# Fitting a nanobody to a DUF4258 protein

A tryptophan on one of the target's loops offers a broad aromatic surface to an approaching binder. The target is a DUF4258 domain-containing protein from Chloroflexota, possibly just one domain of it, and the binder is a nanobody. All structures and outcomes here are computed, and nothing has been measured in a laboratory.

Target sequence: MSLRDIQERIQTNNYCLTRHALEECRARQIRLQDVKDAVSNGKVIETHVDDWGFDCFLVAGERFKGDVIHVACKIVEDVLQINMVYYPHPHLWEIDRKRKKR

Starting nanobody: QVQLQESGGGLVQPGGSLRLSCAASGFTSSRWLVGWFRQAPGKEREFVAASFWGRDSTNYADSVKGRFTISTDNAKNTVYLQMNSLNSGDTAVYYCAAKKVNLDPNSDDDDTAYWGQGTQVTVSS

The predicted pose of the binder on its target:
């Protein structure tokens, strides 16, 4: 149920972006609404556990058809914290949605 | 300056219980994540348990879930780890740790973790 939990926080405005995520959005001209849209229509493509045992998620979603961004996030004390927003690099990802295996 | 000091380690028999304490000072008005980590000889330090300070939100490593309980006492500025049903795999130096939780986009990201000196727990068969 992790994707639903993430999307619920977007829908209820219970999220924040870190300073780094905001700076990356500015640098790439990604609007906050673009991040919200991508999460709302996206899929969790990667999950890992951070050093403190909390689940971290990588969501792949579209701002509009064909324009995929990646959103790295985790839930911190019931708030969705967005840590990174970027365009996937084709050499590292299979068809923009899955990390290529080593 | 944040300072953490563990106590309560010792020698215990398998199946026994032990309660670790971590005296904390220097916490400001920020939100804090506190926790316990452990390092057995020849192994990397591993996560044991975490809690948001003053909250019921906790997280545990699978290997200790159901046996260990983390808690905080704001009046005493202390983090506890109650360890039950101990086995030889729990033998390690246990470290108290803390870091800020920053949910304010207008402030700097701060990933600095603060660590205590450690307390030895030995489960002897």

Numbering runs sequentially along each chain and follows no antibody scheme. All mutations are in the nanobody, and each design is compared with the baseline, the best design so far.

At the start, nanobody Leu33, Phe37, Phe47, Ala97 and Lys99 surround that tryptophan, target Trp52. Arg31 in the CDR1 loop and Arg55 in CDR2 form salt bridges with target Glu77, while CDR3 reaches across to target Gln81 and Arg19.

## 1. S57R+D104R+P105R

What happens when S57R+D104R+P105R adds arginines to CDR2 and CDR3? Predicted affinity stays about the same, so the baseline is unchanged.

Ser57 and Asp104 have no stable contacts, and Pro105 only grazes target Leu17, Arg19 and Leu22. In their place, Arg57 forms a salt bridge with target Asp78, Arg104 brushes target Cys16 and Leu17, and Arg105 hydrogen-bonds to target Asn13. CDR3 also gains backbone hydrogen bonds, though its Leu103 leaves target Cys16. New contacts need not add up to a better design.

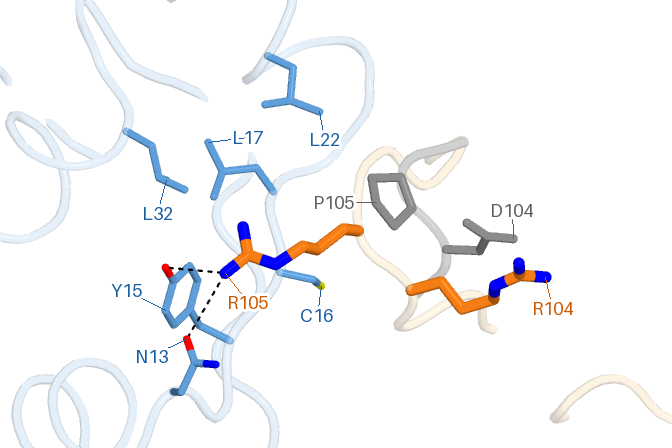
P105R and D104R near target Asn13, Tyr15, Cys16 and Leu17, with old side chains gray, new ones orange and target residues blue. These views use one predicted model apiece and draw its polar contacts as dashes; the text counts only contacts that most of the models share.

## 2. S30G+D104R+P105R

How do the same CDR3 arginines fare with a CDR1 glycine, in S30G+D104R+P105R? The combination is predicted to be helpful and becomes the baseline.

The contacts do not explain the gain. None of the new residues holds onto the target, and nanobody Asp109 loses its hydrogen bond to the backbone of target His20. Replacing proline and adding glycine may let the loops settle differently, but no single mutation can be credited.

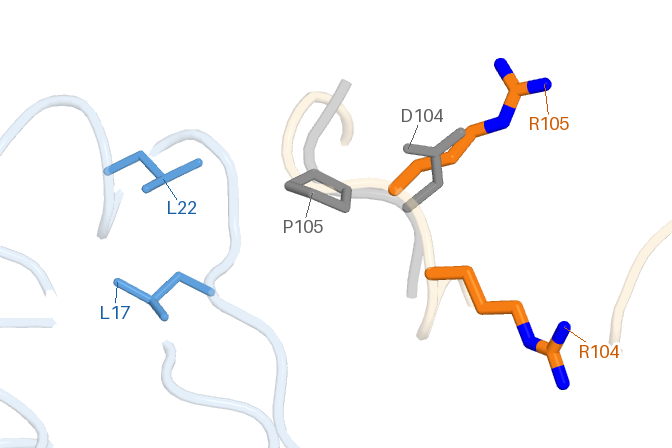
P105R and D104R with target Leu17 and Leu22.

## 3. F52L+S107A+D109R

What does F52L+S107A+D109R do across CDR2 and CDR3? It is predicted to be severely damaging and is discarded.

In the baseline, nanobody Phe52 rests against target Phe54, Val76 and Glu77. Ser107 makes a backbone hydrogen bond with target Arg19, and Asp109 skims target Thr18 and His20. The variant cannot be placed reliably, so its contacts are unknown. An arginine at 109 might be repelled by target Arg19, but the three effects cannot be separated.

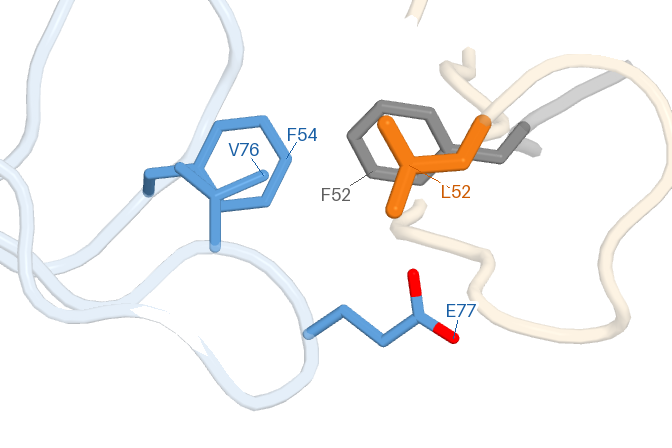
F52L with target Phe54, Val76 and Glu77.

## 4. R55G

What follows when R55G removes a CDR2 side chain? Predicted affinity falls, and the baseline keeps its arginine.

Arg55 lies against target Glu77 and pairs with its charge, whereas glycine hardly reaches it. In this setting the lost salt bridge probably outweighs a new contact between nanobody Arg105 and target Tyr15.

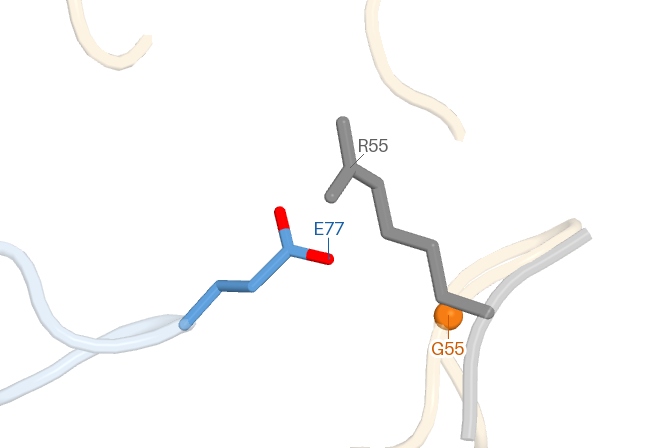
R55G beside target Glu77.

## 5. R55E+S57G+D108L

How does the nanobody respond to R55E+S57G+D108L? This design underperforms badly in silico and is set aside.

No trustworthy binding arrangement emerges. In the baseline, Arg55 and Ser57 both contact target Glu77, while CDR3 Asp108 only brushes target Arg19. Glutamate at 55 would put like charges together, and glycine at 57 removes a hydrogen-bonding side chain. Both are plausible causes, and the leucine may contribute too.

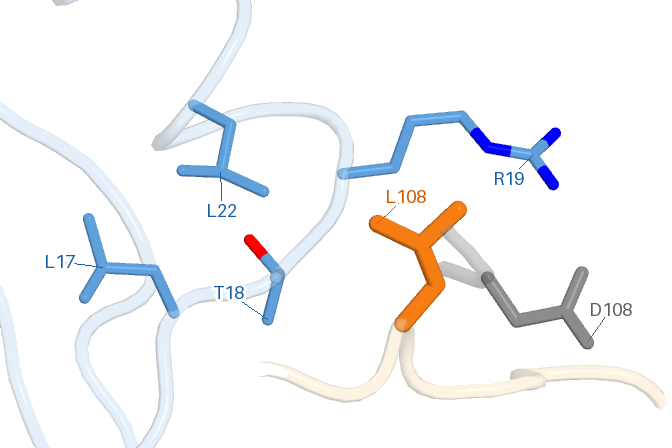
D108L near target Leu17, Thr18, Arg19 and Leu22.

## 6. F52V+N102S+A113V

What comes of resizing three side chains with F52V+N102S+A113V? Predicted affinity rises, and all three mutations enter the baseline.

Nanobody Val52 gives up the phenylalanine's packing and only grazes target Val76 and Glu77. In CDR3, Ser102 makes a backbone hydrogen bond with target Gln81, which Asn102 merely brushes. Val113 fits against target Trp52, which alanine scarcely reaches.

Elsewhere, nanobody Leu103 meets target Glu77, and Ser107 and Asp109 hydrogen-bond to the backbone of target Leu17 and Arg19 respectively. Nanobody Arg31 loses its salt bridge. Fuller coverage of the tryptophan and a better-seated CDR3 may explain the gain, which belongs to the set as a whole.

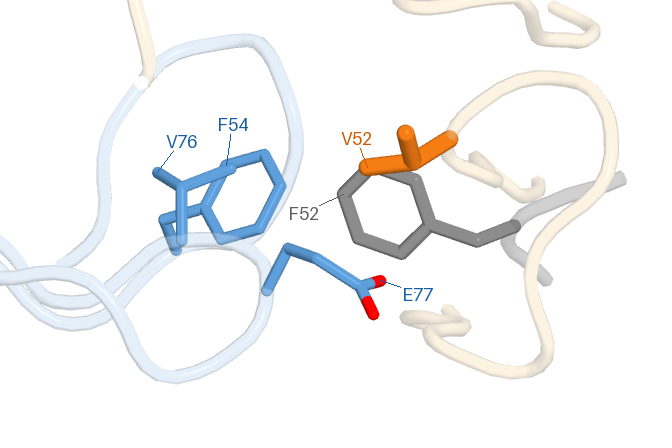
F52V with target Phe54, Val76 and Glu77.

## 7. D56L

What is the effect of D56L, which trades a CDR2 charge for a hydrophobic side chain? It is expected to hurt greatly, and Asp56 stays.

Neither residue has a stable target contact, so the effect looks indirect. Nanobody Ser57 leaves target Glu77, and Asp109 swaps the backbone of target Arg19 for target Gln81. A new salt bridge from nanobody Asp108 to target Arg19 does not make up the loss. Aspartate often stabilizes turns, and it may be shaping CDR2 here.

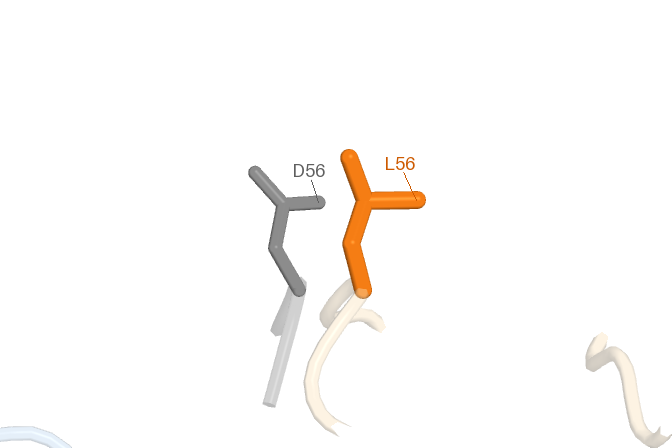
D56L, with no target residue close enough to be drawn.

## 8. S57Y+L103F+D109K

How does S57Y+L103F+D109K fare, with two aromatic rings and a charge reversal? It is predicted to be very harmful, leaving the baseline as it is.

All three original residues touch the target. Ser57 meets target Glu77, Leu103 nestles against target Val76, Glu77 and Val79, and Asp109 contacts target Thr18 and hydrogen-bonds to the Arg19 backbone. The variant's position is too uncertain to read. The rings may crowd the site, and lysine is a poor substitute for a hydrogen-bond acceptor.

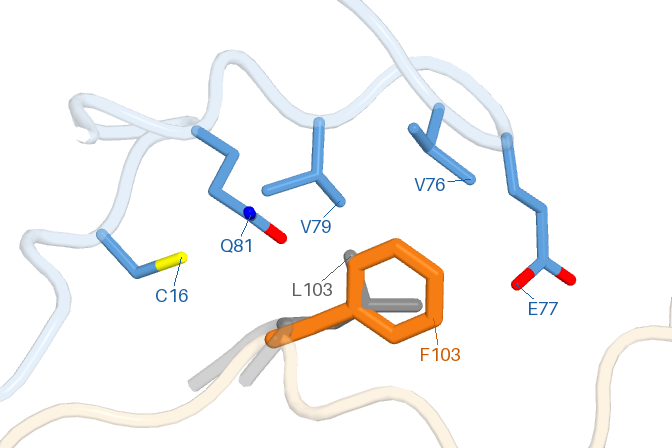
L103F among target Cys16, Val76, Glu77, Val79 and Gln81.

## 9. S57R

What does S57R do on its own? Predicted affinity falls sharply, so serine is retained.

Arginine keeps the serine's contact with target Glu77 and extends to target Phe54, but the salt bridge to target Asp78 seen in design 1 is absent. Nanobody Arg31 regains target Glu77 and Val101 meets target Val76. However, Leu103 leaves target Glu77, Asp109 loses its bond to the target Arg19 backbone, and Lys99 approaches the like-charged target Lys74. The long side chain seems to shift the wider interface.

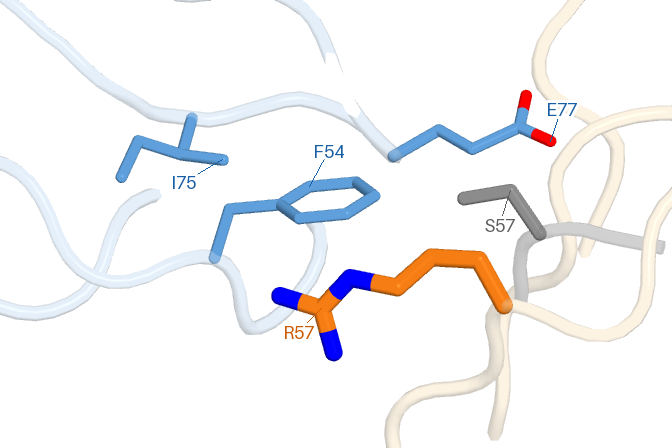
S57R near target Phe54, Ile75 and Glu77.

## 10. R55G

How does R55G behave in the present baseline? This time it is predicted to be advantageous, and it is carried forward.

The Arg55 salt bridge disappears as before, but nanobody Arg31 now pairs with target Glu77, and Val52 settles against the same residue. Nanobody Ala50 gains contact with target Trp52 as Ala97 loses it. The resulting model also has Ser57 and the Asp56 backbone hydrogen-bonded to target Glu77.

The baseline differs from that of design 4 only by F52V+N102S+A113V. Perhaps the smaller Val52 lets a glycine-containing CDR2 close around the glutamate. A mutation's predicted value can reverse with its surroundings.

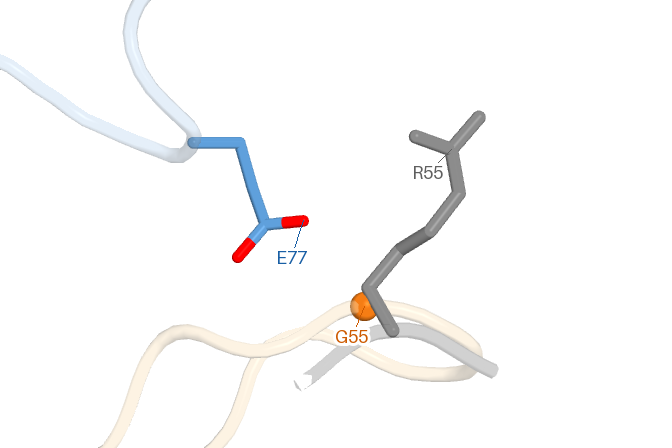
R55G and target Glu77.

## 11. A98I+S107D+D109E

What results from remodelling CDR3 with A98I+S107D+D109E? The design is predicted to be strongly damaging and is dropped.

Ile98, like alanine, only skims target Trp52. Asp107 loses the serine's hydrogen bond to the backbone of target Leu17. Glu109 bonds to target Gln81 in place of the aspartate's contacts with target Thr18 and Arg19. Nanobody Arg105 also releases the backbone of target Asn13. CDR3 appears to lose its alignment along this stretch, suggesting that reach matters at 109 as well as charge, though that mutation is not isolated.

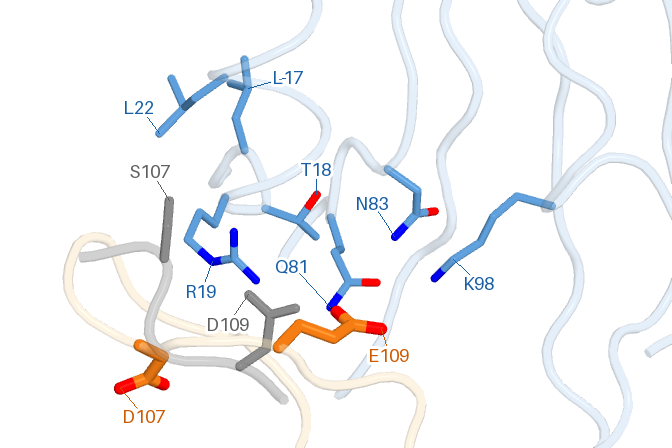
D109E and S107D near target Leu17, Thr18, Arg19 and Gln81.

## 12. S57R

What does S57R do now that position 55 is glycine? It underperforms the baseline in silico, though less severely than in design 9, and is not kept.

Ser57 now hydrogen-bonds to both the side chain and backbone of target Glu77. Arginine touches target Phe54 and Glu77 but keeps only the bond made through its own backbone, and nanobody Ala50 leaves target Trp52. A small hydroxyl apparently suits this spot better than a long, positive side chain.

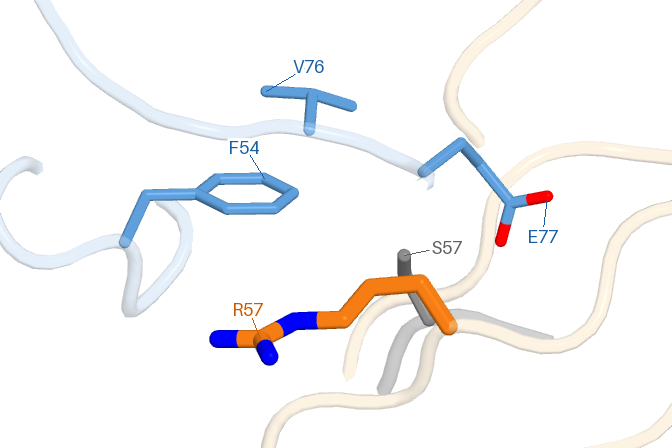
S57R with target Phe54, Val76 and Glu77.

## 13. L33M+A98V+S102Q

How do the CDR1 and CDR3 mutations L33M+A98V+S102Q fare together? Predicted affinity drops steeply, and the baseline stands.

The mutated positions keep their contacts: Met33 lies against target Trp52 and Phe54, Val98 grazes target Trp52, and Gln102 retains the backbone bond with target Gln81. Elsewhere, nanobody Ala97 regains target Trp52, Ser107 loses target Leu17, and Lys99 nears target Lys74, a possible repulsion. These shifts do not clearly account for so large a drop.

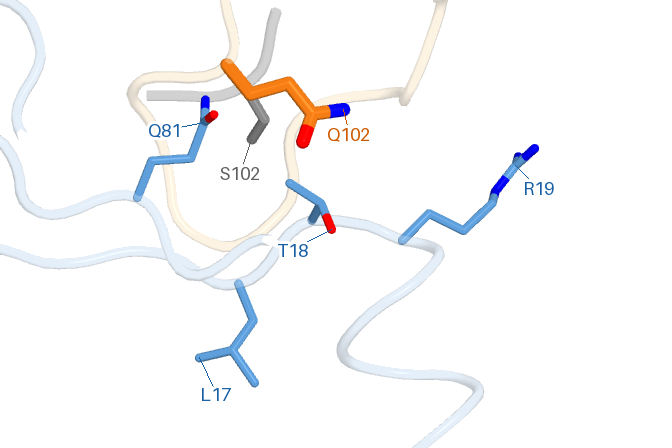
S102Q near target Leu17, Thr18, Arg19 and Gln81.

## 14. R31S+V52T+N59D

What happens with R31S+V52T+N59D in CDR1 and CDR2? The set is expected to hurt substantially and is not adopted.

The variant has no dependable placement on the target. In the baseline, nanobody Arg31 and Val52 engage target Glu77, while Asn59 lies against target Gly53 and Phe54 and hydrogen-bonds to the backbone of target Trp52 and Gly53. Serine cannot form a salt bridge, threonine makes a nonpolar contact more polar, and aspartate lacks asparagine's hydrogen-bond donor. Any of these could matter.

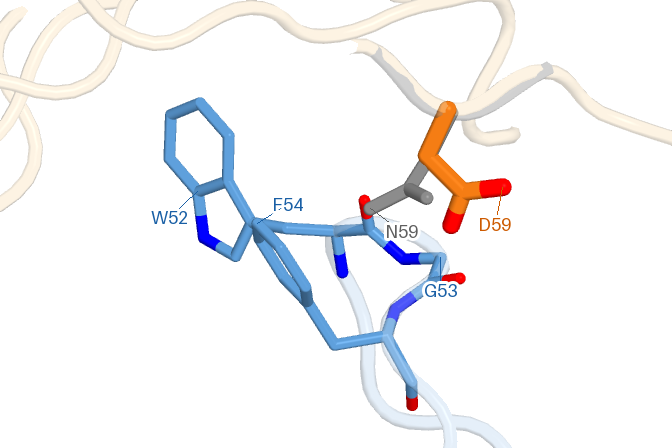
N59D, laid onto the earlier design's pose, with target Trp52, Gly53 and Phe54.

## 15. D111S

What does removing a CDR3 charge with D111S do? It is predicted to be highly harmful, so the aspartate remains.

Asp111 only brushes target Arg19, and serine has no stable contact. Yet nanobody Arg105 loses target Asn13 and Tyr15, and Ser107 loses target Leu17. New contacts from nanobody Ala97 to target Trp52 and from Asn106 to target Leu22 do not compensate. Asp111 may organize CDR3 or help attract the target's arginine.

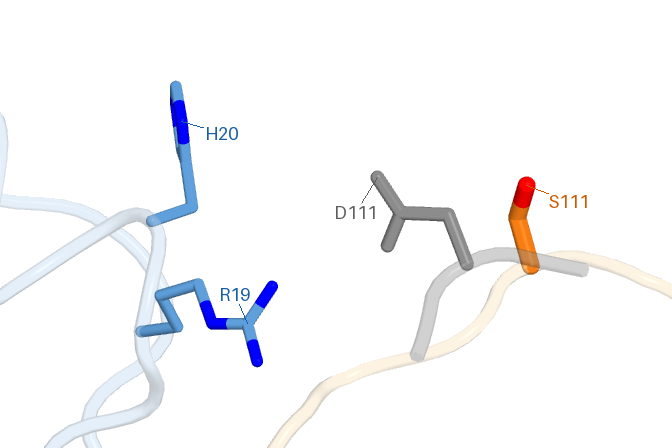
D111S near target Arg19 and His20.

## 16. S107A

What changes when S107A removes a CDR3 hydroxyl? The mutation is predicted to be tolerated, with about the same result as the baseline, which keeps serine.

Alanine gives up the hydrogen bond to the backbone of target Leu17 and rests against target Arg19 instead. That bond therefore looks replaceable, and its loss alone is unlikely to explain designs 11, 13 and 15.

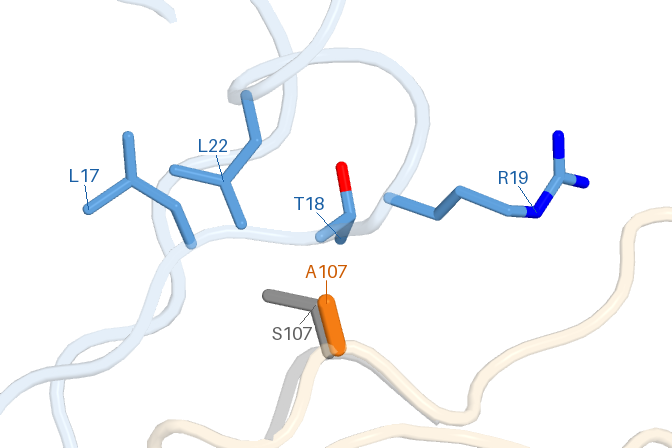
S107A with target Leu17, Thr18, Arg19 and Leu22.

## The best design

Design 10 is the best overall, carrying S30G+F52V+R55G+N102S+D104R+P105R+A113V. It far outperforms the starting nanobody in silico, and its interface is predicted with confidence.

Final nanobody: QVQLQESGGGLVQPGGSLRLSCAASGFTSGRWLVGWFRQAPGKEREFVAASVWGGDSTNYADSVKGRFTISTDNAKNTVYLQMNSLNSGDTAVYYCAAKKVSLRRNSDDDDTVYWGQGTQVTVSS

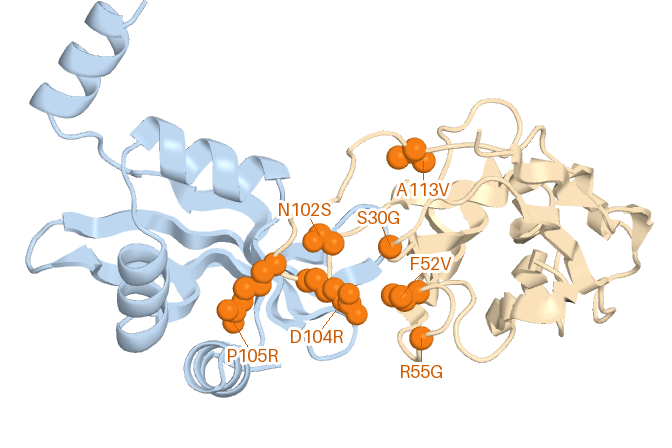
The whole final complex, with the target pale blue, the nanobody pale orange and side chains that differ from the start as orange spheres.

## What this target wants from a binder

The predictions favor a largely hydrophobic cradle for target Trp52, built from nanobody Leu33, Phe37, Phe47, Ala50, Val113 and the long side chain of Lys99. At its edge, Asn59 hydrogen-bonds to the target's backbone.

Around target Glu77, they favor a compact CDR2 with Val52, Gly55 and a small hydroxyl at 57, flanked by the positive Arg31 and the aliphatic Leu103. Gly55 is predicted to help only once F52V+N102S+A113V is present.

Along CDR3, the favored design bonds the Ser102 backbone to target Gln81, Arg105 to the backbone of target Asn13 and Tyr15, and the short, acidic Asp109 to the backbone of target Arg19. Position 107 accepts serine or alanine.

The clearest mutations to avoid are S57R, D56L and D111S, each predicted to hurt on its own. The last two show that residues with little direct contact can still matter. Replacing Asp109, enlarging Ala98 or Leu103, and putting an acid at 55 or 59 also call for caution, although those predicted losses come only from combinations.